# Shaping a minibinder's interface with a SnoaL-like domain

The target is a SnoaL-like domain-containing protein from Actinomycetes.

Target sequence: MTTELMEKAVRYLRRVESFDFPGMRAMCTHTATVWHNDGTGEQTIDENLEQLERMSGGGGAVALRYDITRQFQKPDEVLQQHVLHITLPDGSGAELPVAMYFRFRDGLIDRIEEYATMVRPEGGAVRDAG

Starting minibinder: NPKKPIRGPLLIFFRVFLAMLREGDLNTEATKERAIRLLREMIAFAREKGADPERIAQMERELEEAIAAQ

This is the structural model for those sequences.
Amino acid sequence: MTTELMEKAVRYLRRVESFDFPGMRAMCTHTATVWHNDGTGEQTIDENLEQLERMSGGGGAVALRYDITRQFQKPDEVLQQHVLHITLPDGSGAELPVAMYFRFRDGLIDRIEEYATMVRPEGGAVRDAG
Amino acid sequence: NPKKPIRGPLLIFFRVFLAMLREGDLNTEATKERAIRLLREMIAFAREKGADPERIAQMERELEEAIAAQ
């Protein structure tokens, strides 16, 4: 009965995978914000989407895939863990573990917090045979 | 009120592609050229958005060093 917001969080990420920027924007309030754990503060959802679009070459430069591993829901919030796979056309790429927080208002995303780091595991060796 | 800093997705992608270039994980010259082009575009976008010039210069140095190590 209360899985609706967890399903919306997944749908948002599938729209990211397809580079559906209008579809992503449509899931957000007009004042939605995004925050990252890099110490640089907040951005509007429109700033976040512009940045993502430019860096992805409008969807032609990279492939993104989210492997969702855990979700937890409260009445207006979702906390999610996933692995983000970033790949180039020849299969070269990287995997980033991510925790992502969603706050909803009236069924729309009102805030996203992304907790990610680009830190390679020092004890593990995972090679792409590529 | 000054320029907006570089944020989240840009830094993540920059570090990912830079690491792939440094480690020699790019299998073809075409893929290497694509990664270099993306890294340059990320630096240009950061400059367009008014990122700290010292941060930009560091990103440029890191890219130049990674290219030279090829």
């Amino acid at each position: 009965m209360t899985t609706e917001l967890m399903e919306k969080a997944v749908r948002y990420l599938r729209r990211v995978e397809s580079f559906d920027f209008p579809g992503m924007r449509a899931m957000c309030t007009h004042t939605a914000t995004v925050w990252h754990n890099d110490g640089t503060g907040e951005q509007t959802i429109d700033e976040n989407l512009e940045q993502l679009e430019r860096m992805s070459g409008g969807g032609g430069a990279v492939a993104l895939r989210y492997d969702i591993t855990r979700q937890f829901q409260k009445p207006d919030e979702v906390l999610q863990q996933h692995v983000l796979h970033i790949t180039l056309p020849d299969g070269s790429g990287a995997e980033l573990p991510v925790a992502m927080y969603f706050r909803f208002r009236d069924g729309l995303i009102d805030r996203i917090e992304e907790y990610a780091t680009m830190v390679r595991p020092e004890g593990g060796a995972v090679r792409d045979a590529g | 009120n000054p320029k907006k800093p570089i944020r989240g997705p840009l830094l993540i992608f920059f570090r990912v592609f830079l690491a792939m270039l440094r480690e020699g994980d790019l299998n073809t010259e075409a893929t290497k050229e694509r990664a270099i082009r993306l890294l340059r575009e990320m630096i240009a976008f950061a400059r367009e958005k008014g990122a700290d010039p010292e941060r930009i210069a560091q990103m440029e140095r890191e890219l130049e060093e990674a290219i030279a190590a090829q």

Every structure and binding effect described here is predicted by computation, not measured.

## Helix 2 and the binder's loops

The first candidate, P5T + N27Q + T31Y + L38E, gives poorer predicted binding, so the starting design remains the baseline. There, binder loop residues P5 and N27 only graze the target. On helix 2, L38 rests against target A61, while T31 lies against target L88 and hydrogen-bonds to target D90. Tyrosine may be too large to replace this threonine, but the candidate cannot be placed reliably on the target, and no single change can be blamed.

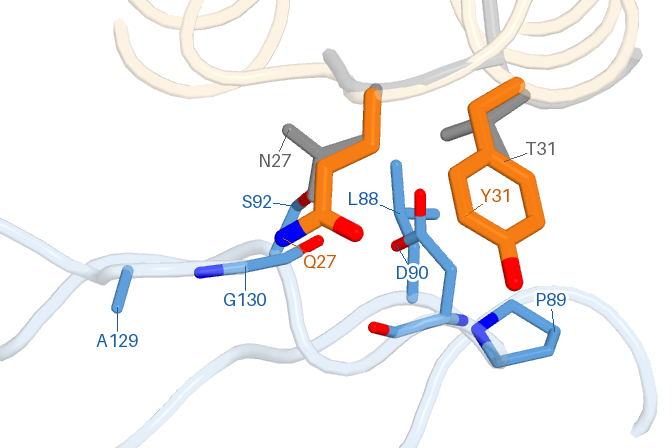
T31Y and N27Q, laid onto the baseline pose near target L88, D90 and S92, with old side chains gray, new ones orange and target residues blue. Each close-up shows one of several predicted models, with close polar atoms joined by dashes; only those that persist from model to model count as bonds in the text.

D25A is a predicted gain for binding and is carried forward. This residue, in the loop between helices 1 and 2, hydrogen-bonds to target S92 through its backbone. Alanine keeps that bond and adds contact with target P121. A methyl group probably suits the proline ring better than a charged carboxylate does.

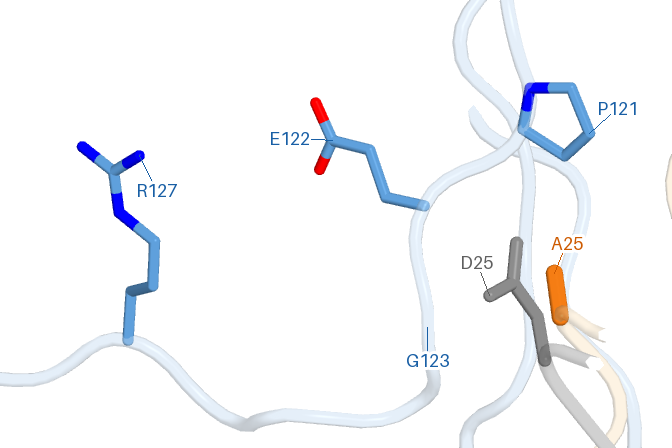
D25A beside target P121, E122 and G123.

R34L + E41D appears, in the model, to improve binding greatly, and both helix 2 changes join the baseline. R34 touches target P89, whereas L34 touches both A61 and P89, a nonpolar patch well matched to leucine. E41 has no lasting contact, but the shorter D41 forms a salt bridge with target R54. Either change could account for the gain.

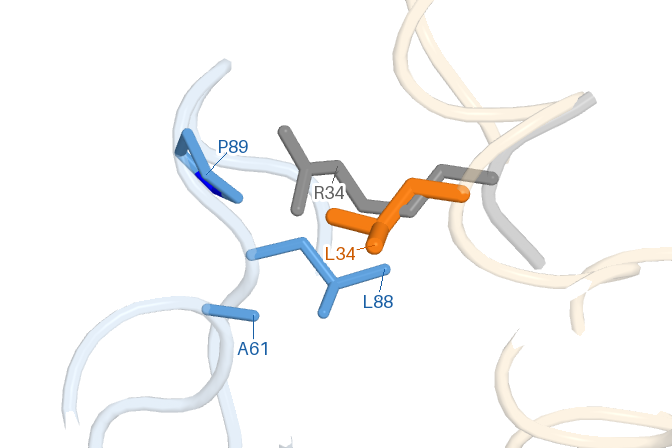
R34L beside target A61, L88 and P89.

## Helix 1 and the contacts around it

As far as predicted binding goes, M20W is strongly detrimental, and methionine stays. On helix 1, M20 lies against target S92 and G93. Tryptophan also reaches target I86, L88 and A94 and hydrogen-bonds to the G93 backbone. These added contacts do not explain the loss, though the rigid indole may be harder to accommodate than flexible methionine.

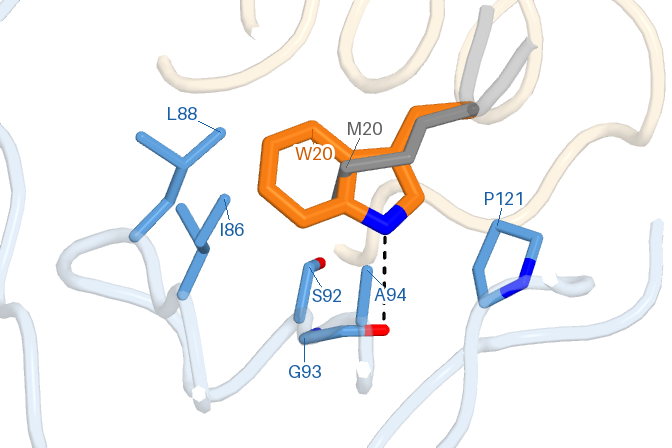
M20W among target I86, L88, S92, G93 and A94.

The bottom line on I6N + V16Y + F17L + M20T is much poorer predicted binding, and none of it is kept. Binder position 6 remains peripheral. Y16 trades valine's contacts with target I86 and L96 for G93 and A94. L17 keeps target L88 but loses V62 and I86, and T20 finds no stable partner. The backbone bond from binder G8 to target D38 also disappears. Together, the changes seem to loosen helix 1 from its hydrophobic seat.

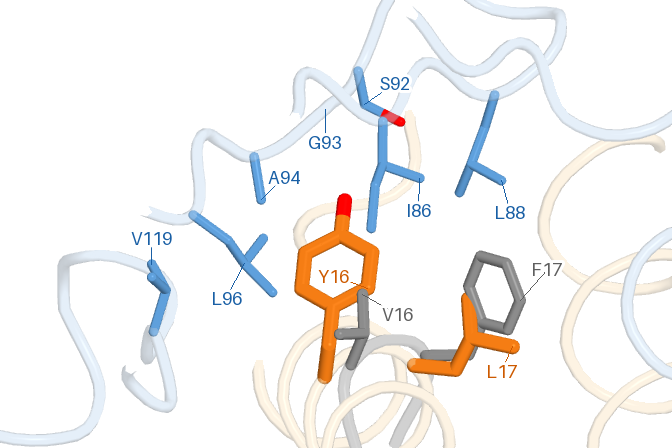
V16Y and F17L near target I86, L88, G93, A94 and L96.

I12M + N27K + L34Y + F45A is a large predicted loss for binding, so the baseline stands. In the binder, M12 gains packing against target L96 and A116, K27 preserves the backbone bonds to target D90 and S92, and Y34 exchanges target P89 for V62 and L88. A45 gives up nearly all of phenylalanine's contact with target E50, Q51 and R54. The binder shifts, and G8 loses its bond to target D38. The missing ring at 45 and the extra bulk at 34 are both plausible causes.

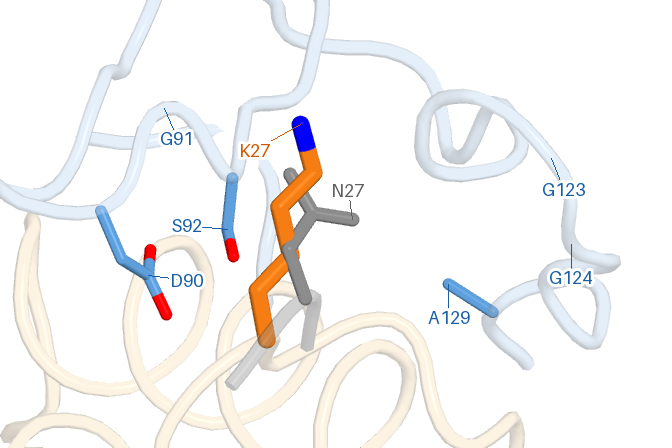
N27K beside target D90, G91 and S92.

R7Y + G8S + M20S + A25S appears to impair modelled binding and is set aside. Binder R7 hydrogen-bonds to the backbone of target T40 and E42, whereas Y7 leans on target Q43 and Q51. S8 still bonds to target D38, but S20 loses methionine's packing and S25 only brushes target S92. The backbone bond from binder N27 to target S92 goes too, as does the D41 salt bridge. Several local losses may be adding up.

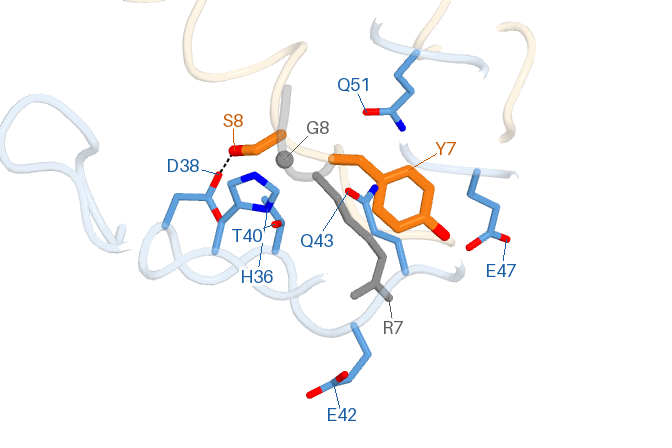
R7Y and G8S near target H36, D38, T40, Q43 and Q51.

For binding the target, P9M + I12L + V16A + L34Y is predicted to be strongly detrimental, and it is not adopted. Binder P9 touches target H36, Q51 and L52, of which M9 keeps only L52. L12 gains contact with target L96, but A16 scarcely reaches I86 and L96, valine's target partners. Y34 again leaves target P89 for V62 and L88. Thinner packing at 9 and 16 may contribute, although the changes are not tested separately.

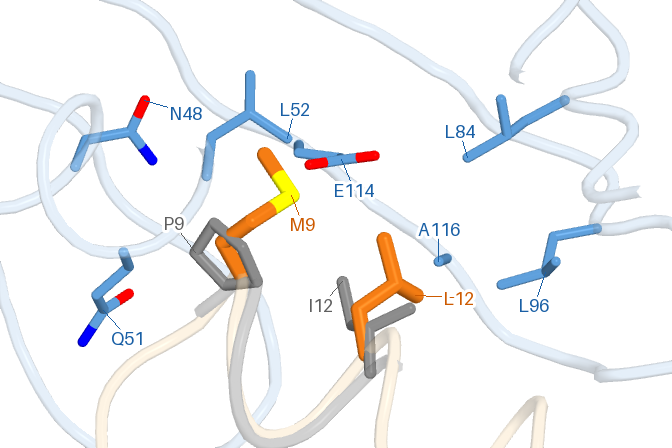
P9M and I12L near target Q51, L52 and L96.

With R7S + L11H + F13R + T31Y, the result is much poorer predicted binding, and the baseline is retained. No dependable bound structure emerges, so only the old contacts offer clues. Binder R7 and L11 engage the target loop around D38 and T40, and T31 bonds to target D90. F13 sits among target M55, L64 and I86, where burying arginine's charge would probably be costly.

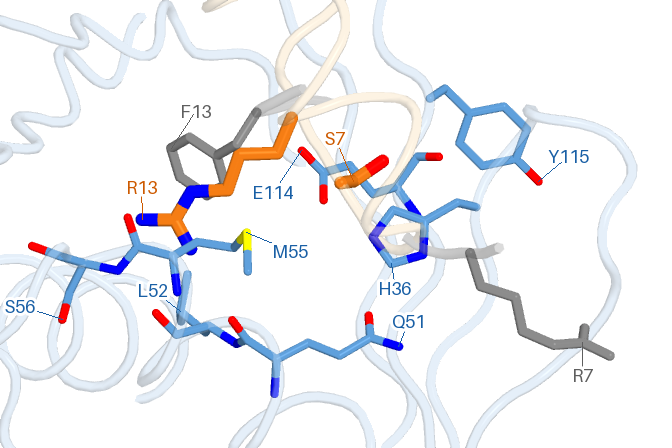
F13R and R7S, laid onto the baseline pose near target H36, Q51, L52 and M55.

K4Y + M20S + F45L + E48K is a large computed loss for binding and is also dropped. Its placement is again uncertain. Binder K4 has no regular contact in the baseline, but M20 and F45 both provide packing, and E48 forms a salt bridge with target R54. Lysine at 48 could turn that attraction into repulsion, while the smaller residues at 20 and 45 would cover less surface.

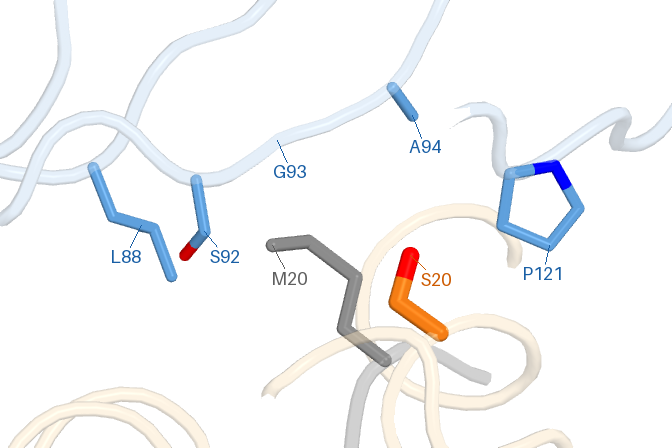
M20S near target S92, G93 and A94.

## The binder's N-terminal loop

P9F appears to improve predicted binding and enters the baseline. Phenylalanine keeps proline's contacts with target Q51 and L52 and exchanges H36 for N48. Its backbone also hydrogen-bonds to target Q51. Nearby, binder R7 gains a salt bridge with target E47 and a backbone bond to Q51, although binder N27 loses a bond to target D90. Removing proline's constraint may let the loop settle against the target helix.

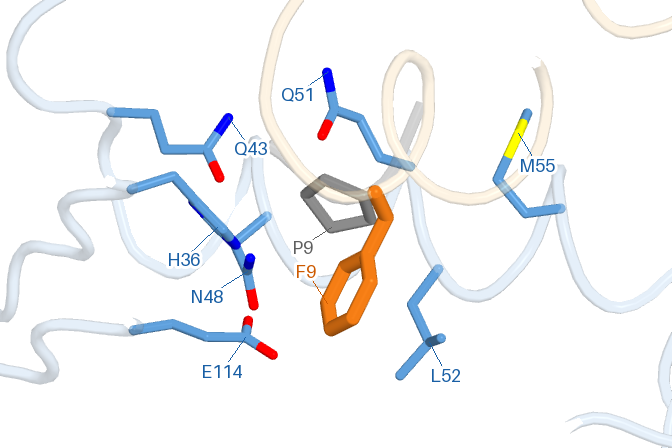
P9F among target H36, N48, Q51 and L52.

As far as modelled binding goes, I6L + F9P + L10N + I12T is beneficial, and it becomes the baseline, returning proline to position 9. P9 now touches only target Q51. Where L10 lay against target M55, N10 meets H36 and hydrogen-bonds to Q43 and Q51, polar target residues that suit its amide. L6 makes a backbone-to-backbone bond with target G39, while T12, like isoleucine, makes only light contact. Binder L11 gains a backbone bond to target D38, and R7 lets go of target T40. The new hydrogen bonds plausibly outweigh the loss of F9, but the credit belongs to the set.

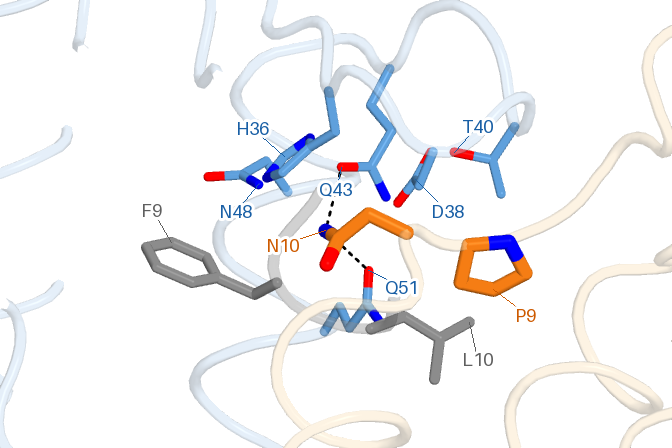
F9P and L10N near target H36, Q43 and Q51, with the old binder laid onto the new pose.

## The hydrophobic center and its polar rim

The verdict on F17M is poorer predicted binding, so phenylalanine stays. From helix 1, F17 spans target V62, I86 and L88, while methionine reaches only L88, just as leucine did. A broad ring seems to bridge this patch better than an aliphatic side chain.

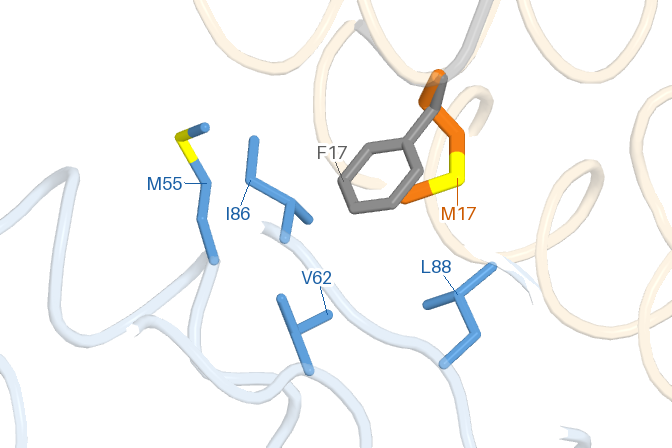
F17M beside target V62, I86 and L88.

F45Y is predicted to be roughly binding-neutral and is not carried forward. Both rings lie against target Q51 and R54, and tyrosine replaces packing against target E50 with a hydrogen bond. At this polar edge, the new bond may do little more than replace bonds to water.

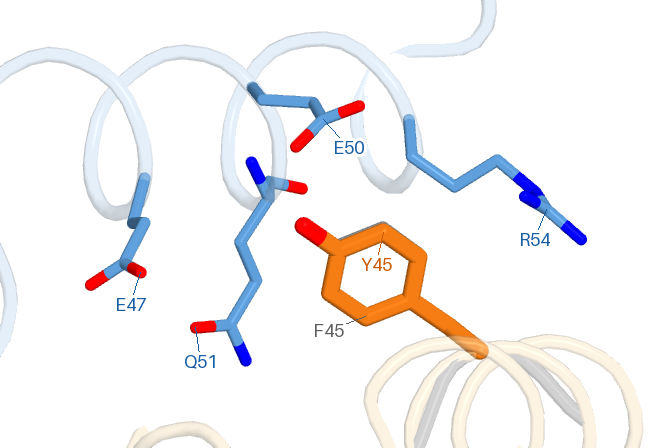
F45Y beside target E50, Q51 and R54.

F13Y + A25V + N27T + D41Y appears to impair computed binding severely, leaving the baseline unchanged. Y13 keeps target M55, L84 and I86 but loses L52 and L64, perhaps because its hydroxyl fits poorly in nonpolar surroundings. V25 touches target E122 in place of G123, and T27 bonds to target D90 but no longer to S92. Y41 forfeits the salt bridge with target R54, and binder L6 loses its bond to target G39. A few contacts form elsewhere, and the cause cannot be narrowed to one change.

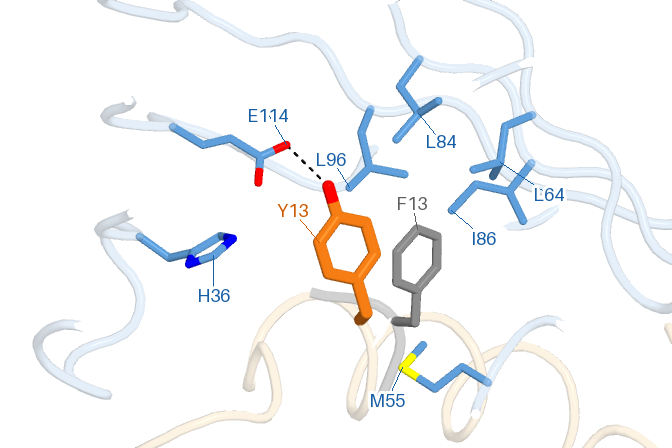
F13Y among target M55, L64, L84 and I86.

In terms of predicted binding, N10H + M42G is detrimental, and neither change is kept. H10 retains contact with target H36 and the backbone bond to Q51, but lacks asparagine's side-chain bonds to target Q43 and Q51. Binder L6 loses its bond to target G39, while T12 gains one to target E114. Position 42 hardly meets target M55 with either residue, though glycine could destabilize helix 2. Either change may be responsible.

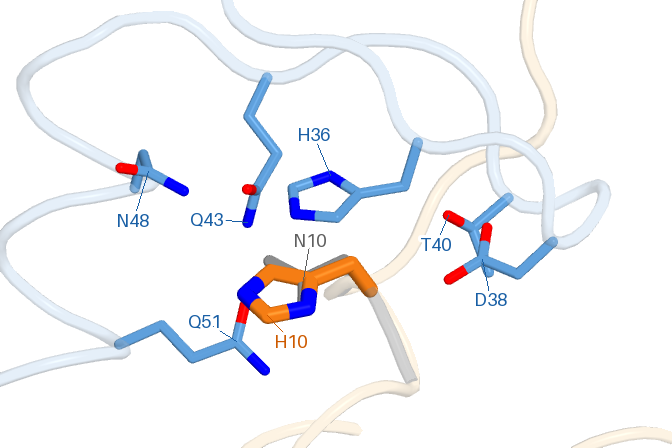
N10H near target H36, Q43 and Q51.

The bottom line on D41Q is that predicted binding is essentially unaffected, and aspartate stays. Glutamine loses the salt bridge with target R54 and makes no lasting contact in its place. The bridge therefore seems dispensable here, which suggests, without proving, that R34L supplied much of the gain from R34L + E41D.

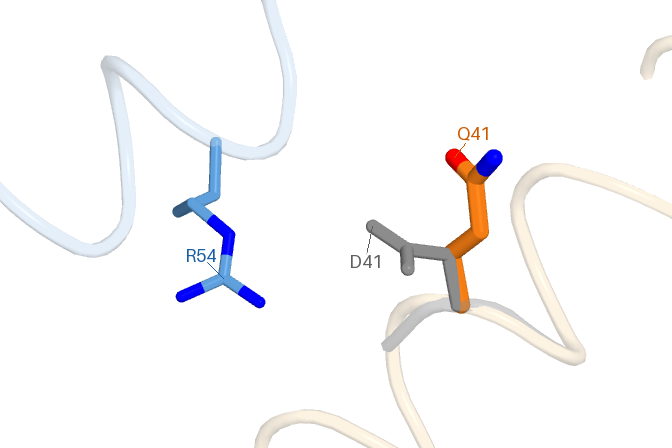
D41Q beside target R54.

## The interface as a whole

The best design of the series carries I6L + L10N + I12T + D25A + R34L + E41D. It is predicted to bind far better than the start, and its interface is modelled with confidence.

Final sequence: NPKKPLRGPNLTFFRVFLAMLREGALNTEATKELAIRLLRDMIAFAREKGADPERIAQMERELEEAIAAQ

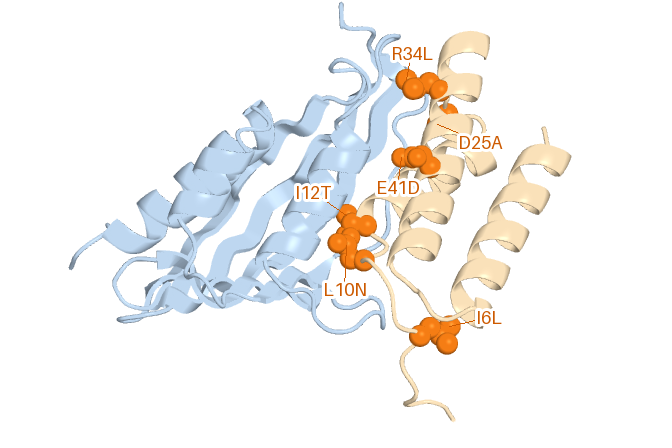
The final complex, with the target pale blue, the binder pale orange and the side chains that differ from the start shown as orange spheres.

The predictions favor a closely fitted hydrophobic face on binder helix 1. F13 sits among target L52, M55, L64, L84 and I86, V16 rests on target I86, and F17 spans target V62, I86 and L88. M20 lies along the target strand from S92 to A94. Single changes support phenylalanine over methionine at 17 and methionine over tryptophan at 20, while the evidence at 13 and 16 comes only from combined changes.

Around this center, the predictions favor hydrogen bonds from the binder's N-terminal backbone to target D38 and G39, an asparagine at 10 facing target Q43 and Q51, and compact polar residues at 27, 28 and 31 around target D90. Alanine is preferred to aspartate at 25, and leucine at 34 suits target A61 and P89. Near target R54 there is more latitude: position 45 accepts phenylalanine or tyrosine, and position 41 aspartate or glutamine.

The clearest changes to avoid are M20W and F17M. With less certainty, because they occur only in combinations, the predictions also disfavor a charge or hydroxyl at 13, alanine or tyrosine at 16, small polar residues at 20, tyrosine at 31 or 34, loss of the ring at 45 and a positive charge at 48.